# A nanobody against a helical surface of a Daphnia protein: design notebook

## The surface and the starting binder

The surface covered by the binder was built from helices. It offered greasy side chains, chiefly leucine, isoleucine and methionine, with acidic and basic residues set among them. The target was a SAM domain-containing protein from Daphnia, and the binder was a nanobody, a single antibody domain that reaches its target mostly through three loops, CDR1 to CDR3. Nothing here was tested at the bench: structures and affinity outcomes alike are computed predictions. Numbering runs sequentially along each chain as shown.

Target: MPSITKEMNTSGDNLNPAKPKPKATRPKPVYLWTTYDVQKWFRRHCSDFYTVYSDKMIQNGICGRALLRMNDISLERLGIQNAEHREEIWRQITKLRLKADILEMKDMEIRCKLNQEYKA

Starting binder: QVQLQESGGGLVQAGGSLRLSCTTSGLTLSTSVLSWFRQAPGEEREFVGAILGGSGVTDYADSVKGRFTISRDNAKNTFYLQMNSLKTEDTAVYYCAALQRLYGTIDDKKVYWGQGTQVTVSS

Computed backbone of the complex, before any changes:
């Protein structure tokens, strides 16, 4: 009773862009994001703050790994002095982490199925 | 040893409500991502919603926003899915799941799954 399932790595960045694709396109994992990727995210999800703070993020080389580690203290050190702005940016970062964790949960479920099939 | 167990599934009419519970053991909810997924026959497992056990920040699939609510009771080691305005399209096996980060690093984490509970929405 063999079943064929795709193998995926732990980072969730193993996209198989065959044509036609399976039903889901996998986004690039946040920990692999460049400073450019972070700027795109910041513009899209923190648009009210983009023109004010994007330079501070560029100047400090904020890549995806750095973004995932931000907290209120690190945002203040970045030069974001307004506490309400920090709270909203922090909320968006927290949502981004949550979405990344959800993808990881999907990836680990798929990997667990593949391991069971290989050992059976 | 971490265990997750769903309860509260069953048959409900369209437009109705149902509350699922996920009872956990061996898990610290306040440091975990607590989530619900569902799987209809012949389909892949689909994300429904998640809550950060500590902060209470949530995320939901677009198909359930405004109708489903995740909550948790860390003292009872239980988290919930309140499902309102149910549609026949919500029929699926519902799974609770948790992602636990080990020792505060982003690389050390474990994911745990429940066994699933059937929800059937009839017209």
């Amino acid at each position: 009773m063999p079943s064929i399932t795709k193998e995926m790595n732990t980072s969730g960045d193993n996209l198989n862009p065959a044509k036609p694709k399976p039903k889901a396109t996998r986004p690039k994992p946040v920990y692999l994001w460049t400073t450019y990727d972070v700027q795109k995210w910041f513009r899209r999800h923190c648009s009210d703050f983009y023109t004010v703070y994007s330079d501070k993020m560029i100047q400090n080389g904020i890549c995806g790994r750095a973004l995932l580690r931000m907290n209120d203290i690190s945002l203040e050190r970045l030069g974001i002095q307004n506490a309400e702005h920090r709270e909203e940016i922090w909320r968006q970062i927290t949502k981004l982490r949550l979405k990344a964790d959800i993808l990881e949960m999907k990836d680990m479920e798929i990997r667990c199925k593949l391991n069971q099939e290989y050992k059976a | 040893q971490v265990q997750l167990q769903e309860s509260g599934g069953g048959l409900v009419q369209a437009g109705g409500s149902l509350r699922l519970s996920c009872t956990t053991s061996g898990l610290t909810l306040s440091t975990s991502v607590l989530s619900w997924f569902r799987q209809a026959p012949g389909e892949e497992r689909e994300f429904v919603g998640a809550i950060l056990g500590g902060s209470g920040v949530t995320d939901y699939a677009d198909s359930v926003k405004g109708r489903f609510t995740i909550s948790r009771d860390n003292a009872k080691n239980t988290f919930y899915l309140q499902m309102n305005s149910l549609k026949t399209e919500d029929t699926a096996v519902y799974y609770c799941a948790a992602l636990q980060r080990l020792y505060g690093t982003i690389d050390d984490k474990k994911v745990y799954w429940g066994q699933g509970t059937q929800v059937t929405v009839s017209s």

In the starting model, binder Val111 and Leu99 in CDR3 packed against target Met105, and Leu99 also touched Asp101. Binder Ala50 and Phe47 lay on target Ile102. Around this greasy centre sat charged pairs: binder Asp59 with target Lys99, and binder Arg101 with target Asp101. Each mutant below was built from the best design so far.

## The CDR2 aspartate and the CDR3 core

The first mutant carried D59G. Binder Asp59, in CDR2, had packed on target Leu98 and Lys99 and formed a salt bridge with Lys99. The edit was expected to reduce affinity, so Asp59 stayed. Gly59 kept only a marginal contact with Leu98. The likely reason is the lost charge pair, since glycine has no side chain to offer a lysine.

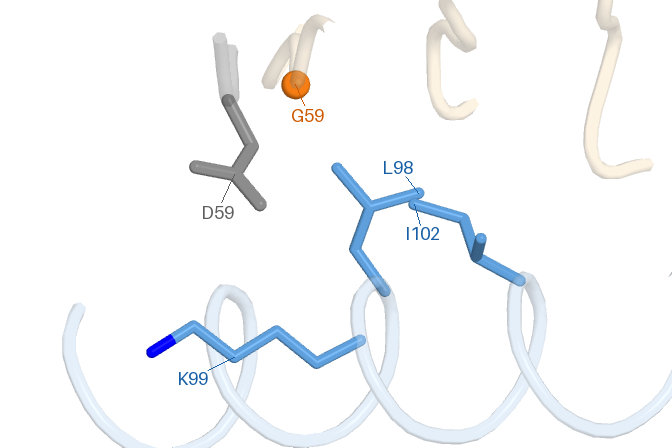
D59G in close-up, with the old side chain gray, the new one orange and target residues Leu98, Lys99 and Ile102 blue. These views use one predicted model apiece and draw its polar contacts as dashes; some don't hold up in repeat predictions, and the text doesn't count them.

The next mutant joined two CDR3 edits, L99I/V111Y. Binder Leu99 had packed on target Asp101 and Met105, and Val111 on Met105 and Met108. Together the edits were expected to reduce affinity strongly, and neither was kept. Yet Ile99 held both of its predecessor's contacts, while Tyr111 kept both methionines and added Glu104, with a hydrogen bond. Elsewhere, Val33 lost Asp101 and Ser35 lost Met105. Those losses may have contributed, but the contacts do not explain so large a drop.

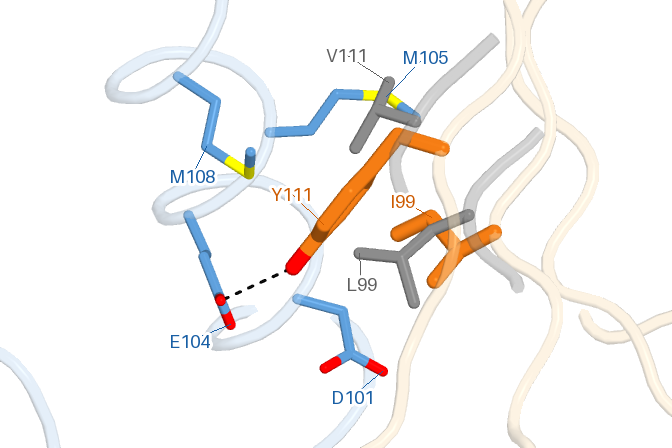
L99I/V111Y beside target residues Asp101, Glu104, Met105 and Met108.

S35R/D59Y changed CDR1 and CDR2 together. Binder Ser35 had packed on target Met105, and Asp59 still held its salt bridge with Lys99. This mutant, too, was expected to reduce affinity strongly, leaving the best design so far unchanged. The model gave no reliable placement, so no new contacts can be described. Tyrosine cannot replace aspartate's negative charge, which may be part of the reason, but the two edits were not separated.

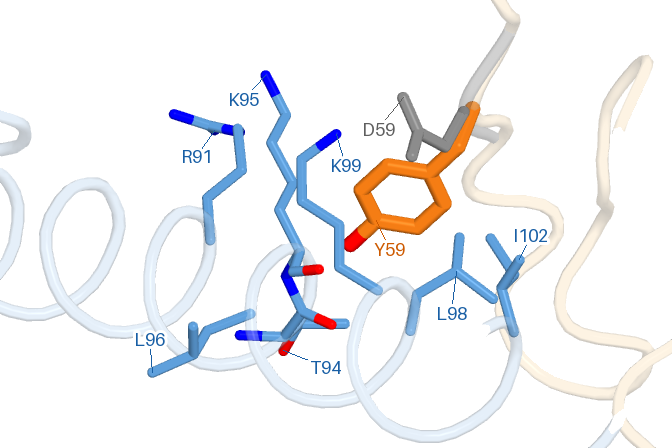
D59Y laid onto the earlier design's pose, with target residues Arg91, Thr94, Lys95, Leu96, Leu98, Lys99 and Ile102.

D59W then tested a large aromatic at the same CDR2 position on its own. It replaced the aspartate that packed on target Leu98 and Lys99 and paired with the lysine's charge. Affinity was expected to fall by a large margin, and Asp59 was retained. Again the binding pose could not be placed with confidence. Tryptophan is bulky and uncharged, so it probably could not make up for the missing salt bridge with Lys99.

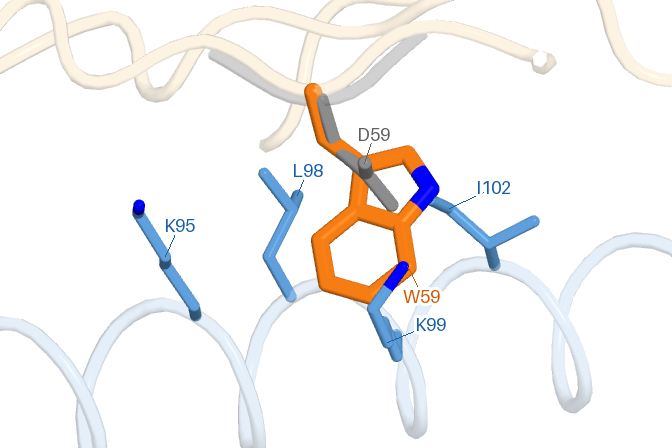
D59W laid onto the earlier design's pose, near target residues Lys95, Leu98, Lys99 and Ile102.

A50L/V111M enlarged one side chain in CDR2 and another in CDR3. Binder Ala50 had packed on target Ile102, and Val111 on Met105 and Met108. The pair was expected to reduce affinity strongly and was dropped. No dependable pose emerged. Both new residues are greasy, so polarity is not the obvious problem; the extra bulk may have been, though the model cannot show which edit mattered.

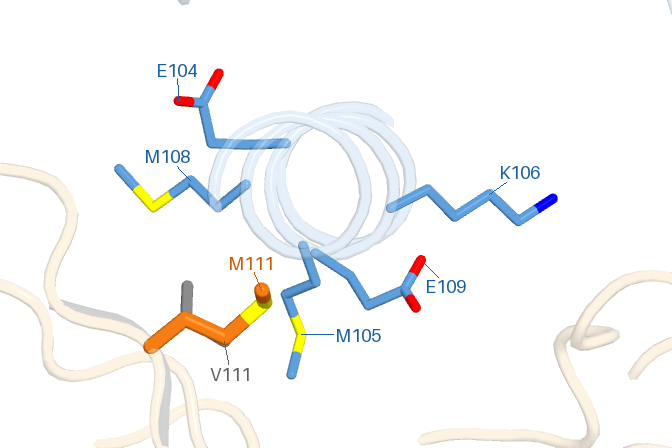
V111M laid onto the earlier design's pose, with target residues Glu104, Met105, Lys106, Met108 and Glu109.

L99D/V111G returned to the two CDR3 positions. Leu99 had touched target Asp101 and Met105, while Val111 covered Met105 and Met108. A large loss of affinity was expected, and both original residues remained. The mutant's pose was too uncertain to read contacts from. The plausible chemistry is that Asp99 would bring a negative charge towards target Asp101, while Gly111 would remove greasy surface from the methionines. Their separate effects are unknown.

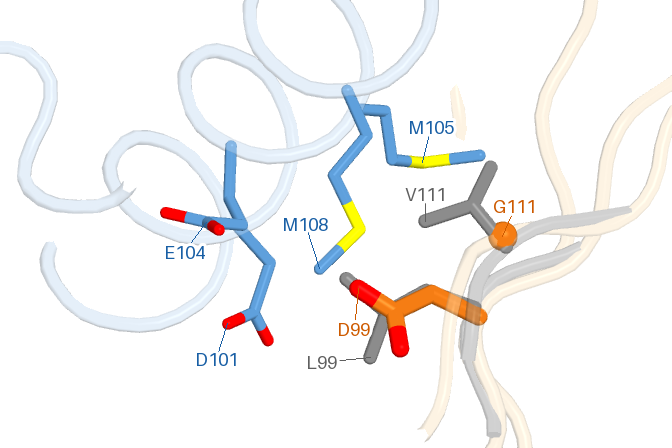
L99D/V111G laid onto the earlier design's pose, beside target residues Asp101, Glu104, Met105 and Met108.

## The CDR2 position facing Thr94

V57I was a small, single change in CDR2. Binder Val57 had packed on target Thr94. The edit was expected to enhance affinity, and Ile57 was carried forward into a new best design. Ile57 still packed on Thr94, and binder Arg45, in the framework, gained a salt bridge with target Glu109. Isoleucine's slightly larger greasy side chain probably suited this spot better.

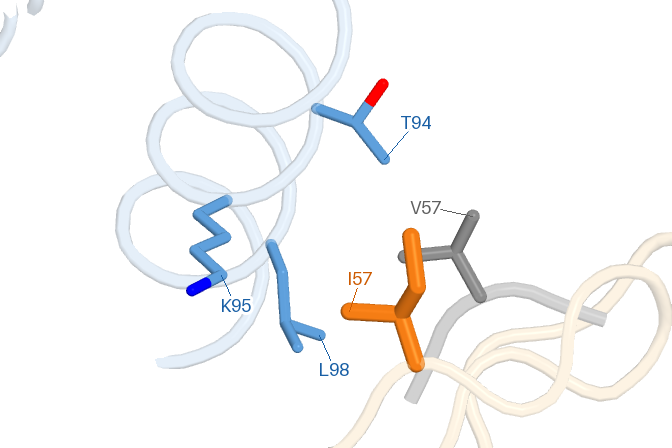
V57I in close-up with target residues Thr94, Lys95 and Leu98.

## CDR1, CDR2 and CDR3 together

V33T/L52D/I106Y/V111L spread four edits over all three loops. Binder Val33 had packed on target Asp101, Leu52 on Leu98, and Val111 on Met105 and Met108, while Ile106 had no steady contact. The combination was expected to enhance affinity, and all four edits were carried forward. Thr33 now made a hydrogen bond to Asp101 and also packed on Leu98. Asp52 packed on Thr94, Tyr106 reached target Tyr31 and Leu68, and Leu111 kept both methionines. Added polar and aromatic contacts probably helped, but no single edit can take the credit.

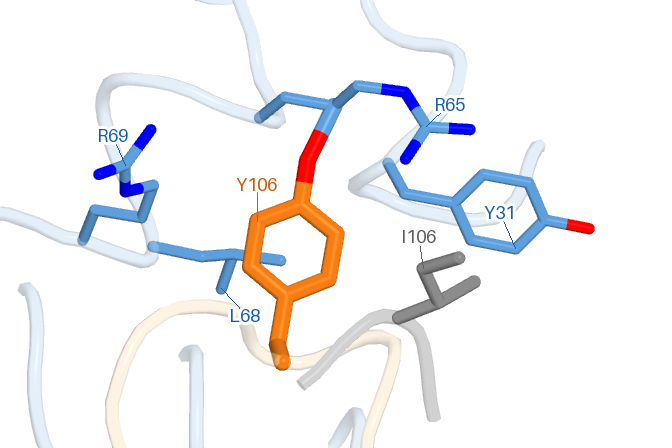
I106Y with the old binder laid onto the new pose, near target residues Tyr31, Arg65, Leu68 and Arg69.

S35N/T58I/Y106N/D107Y was built on that design. Binder Ser35 packed on target Met105, Thr58 lay at the margin of Leu98, Tyr106 covered Tyr31 and Leu68, and Asp107 formed a salt bridge with Arg65. The mutant was expected to reduce affinity strongly, so none of its edits was kept. Asn35 and Ile58 held the old contacts, but Asn106 had no steady one. Tyr107 made a hydrogen bond to Arg65 in place of the charge pair, and Trp113 lost Glu109. Losing aromatic packing and a salt bridge at once is a reasonable explanation, with the individual shares unresolved.

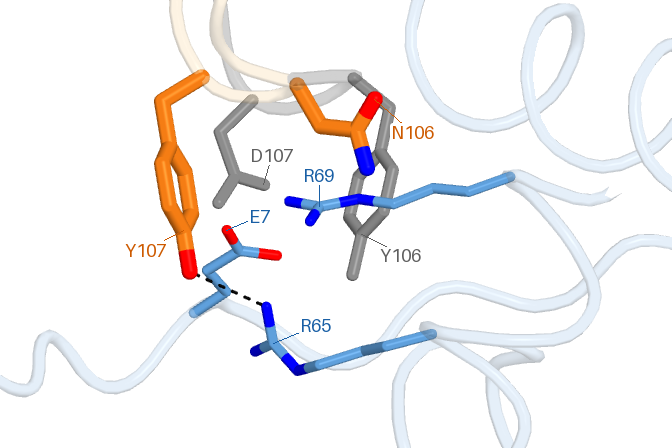
Y106N/D107Y with the old binder laid onto the new pose, beside target residues Glu7, Arg65 and Arg69.

G104S/Y106F made two modest CDR3 changes. Binder Gly104 only grazed target Arg69, and Tyr106 packed on Tyr31 and Leu68. Expected affinity stayed about the same, and the best design so far was left as it was. Ser104 still only grazed Arg69, while Phe106 packed on Tyr31 and Arg65. Phenylalanine keeps the aromatic ring, which probably made the tyrosine's hydroxyl dispensable here.

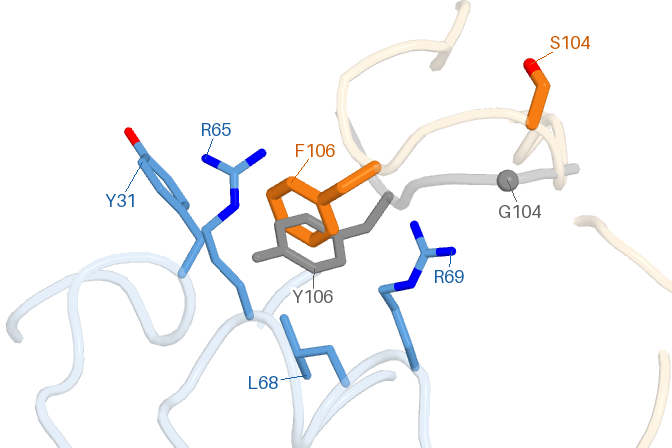
G104S/Y106F with target residues Tyr31, Arg65, Leu68 and Arg69.

A50L/D52K/D59E/Y106Q combined three CDR2 edits with one in CDR3. Binder Ala50 packed on target Ile102 and Asp52 on Thr94. Asp59 packed on Leu98 and Ile102 and paired with Lys99, while Tyr106 covered Tyr31 and Leu68. The set was expected to reduce affinity strongly, and all four residues reverted. No pose could be trusted. Lys52 would add positive charge near a surface already rich in lysine and arginine, a possible source of repulsion, but four simultaneous edits leave the cause open.

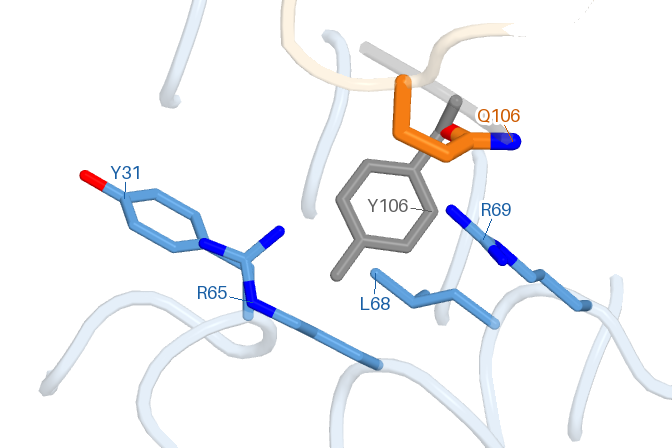
Y106Q with target residues Tyr31, Arg65, Leu68 and Arg69.

R101Y changed one CDR3 residue. Binder Arg101 formed a salt bridge with target Asp101 but also sat close to Arg97, which carries the same charge. The edit was expected to leave affinity nearly unchanged, and Arg101 was retained. Tyr101 made a hydrogen bond to Asp101 and packed on it. That new contact, along with relief from the like charge, probably offset the lost salt bridge.

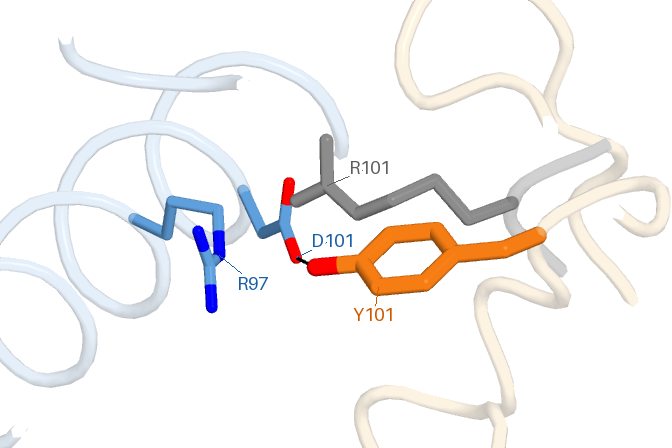
R101Y between target residues Arg97 and Asp101.

## CDR2 beside Trp90 and Arg91

S55L/D108L added two leucines, one in CDR2 and one in CDR3. Binder Ser55 had packed on target Trp90, whereas Asp108 had no steady contact. The pair was expected to enhance affinity, and both edits were carried forward. Leu55 packed on Trp90 and Thr94; Leu108 still touched nothing steadily. Asp107 gained a salt bridge with Arg69 and Tyr103 packed on that arginine, though Tyr106 lost Tyr31 and Leu68. Greasy packing by Leu55 is a plausible contributor, but the edits were not tested apart.

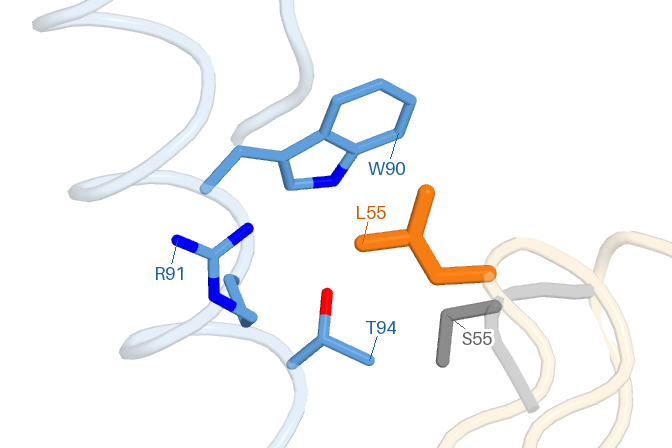
S55L beside target residues Trp90, Arg91 and Thr94.

I57W revisited CDR2. Binder Ile57 now packed on target Arg91, Thr94 and Lys95. The edit was expected to reduce affinity, so isoleucine stayed. Trp57 kept all three contacts, and its side chain added a hydrogen bond to the backbone of Arg91. However, Asp52 lost Thr94 and Tyr103 lost Arg69. The larger side chain may have disturbed its surroundings, costing more than it gained.

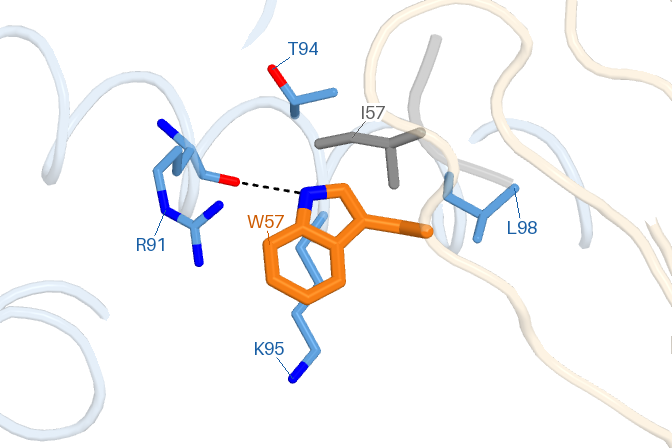
I57W with target residues Arg91, Thr94, Lys95 and Leu98.

## CDR3 over the methionines

T58S/L111F paired a minor CDR2 change with an aromatic in CDR3. Binder Thr58 only skimmed target Leu98, and Leu111 packed on Met105 and Met108. Little change in affinity was expected, and neither edit was adopted. Ser58 still skimmed Leu98, while Phe111 covered both methionines and added Glu104. The pose shifted, however, and Asp107 lost its salt bridge with Arg69. That gain and loss may have roughly cancelled.

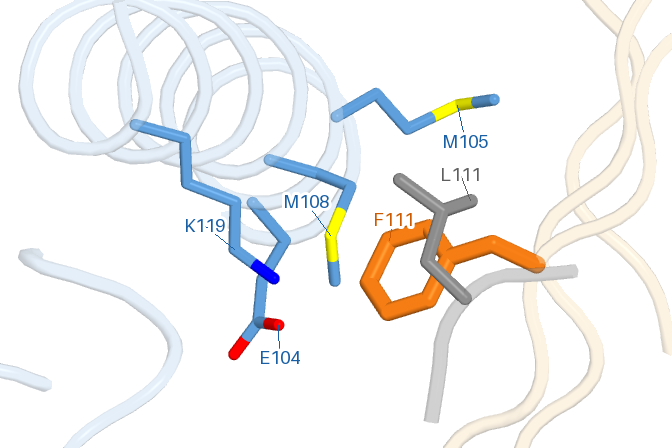
L111F near target residues Glu104, Met105, Met108 and Lys119.

The best design overall was therefore the one that carried V33T, L52D, S55L, V57I, I106Y, D108L and V111L. It was predicted to bind far more strongly than the starting nanobody, with a confidently modelled interface.

Final binder: QVQLQESGGGLVQAGGSLRLSCTTSGLTLSTSTLSWFRQAPGEEREFVGAIDGGLGITDYADSVKGRFTISRDNAKNTFYLQMNSLKTEDTAVYYCAALQRLYGTYDLKKLYWGQGTQVTVSS

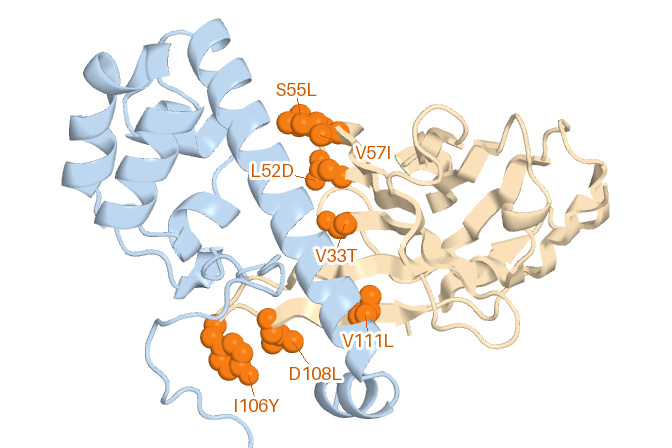
The whole final complex, with the target pale blue, the binder pale orange and the side chains that differ from the start shown as orange spheres.

## What this target wants from a binder

The predictions favored a greasy centre bordered by matched charges. Binder Leu99 and Leu111 covered target Met105 and Met108, with Ala50 and Phe47 on Ile102. At 111, leucine and phenylalanine both appeared workable; the unsuccessful tyrosine, methionine and glycine variants each came with another edit.

Position 59 gave the clearest lesson: keep aspartate facing target Lys99, because glycine and tryptophan each failed alone. Position 57 favored isoleucine, a medium-sized greasy residue, over both valine and tryptophan. Leucine at 55 appeared useful against Trp90, though it was tested only alongside D108L.

Target Asp101 suited a partner able to form a salt bridge or hydrogen bond: arginine or tyrosine at 101, and probably threonine at 33. Asp107 was worth keeping for its pairing with Arg65 and Arg69. An aromatic at 106 looked acceptable, but its contacts did not persist in the final model, so its value remains uncertain.

The main things to avoid were losing the negative charge at 59 and overfilling position 57. More tentatively, the predictions advised against adding positive charge at 52 or negative charge at 99, and against enlarging Ala50, since those edits were tried only in combinations.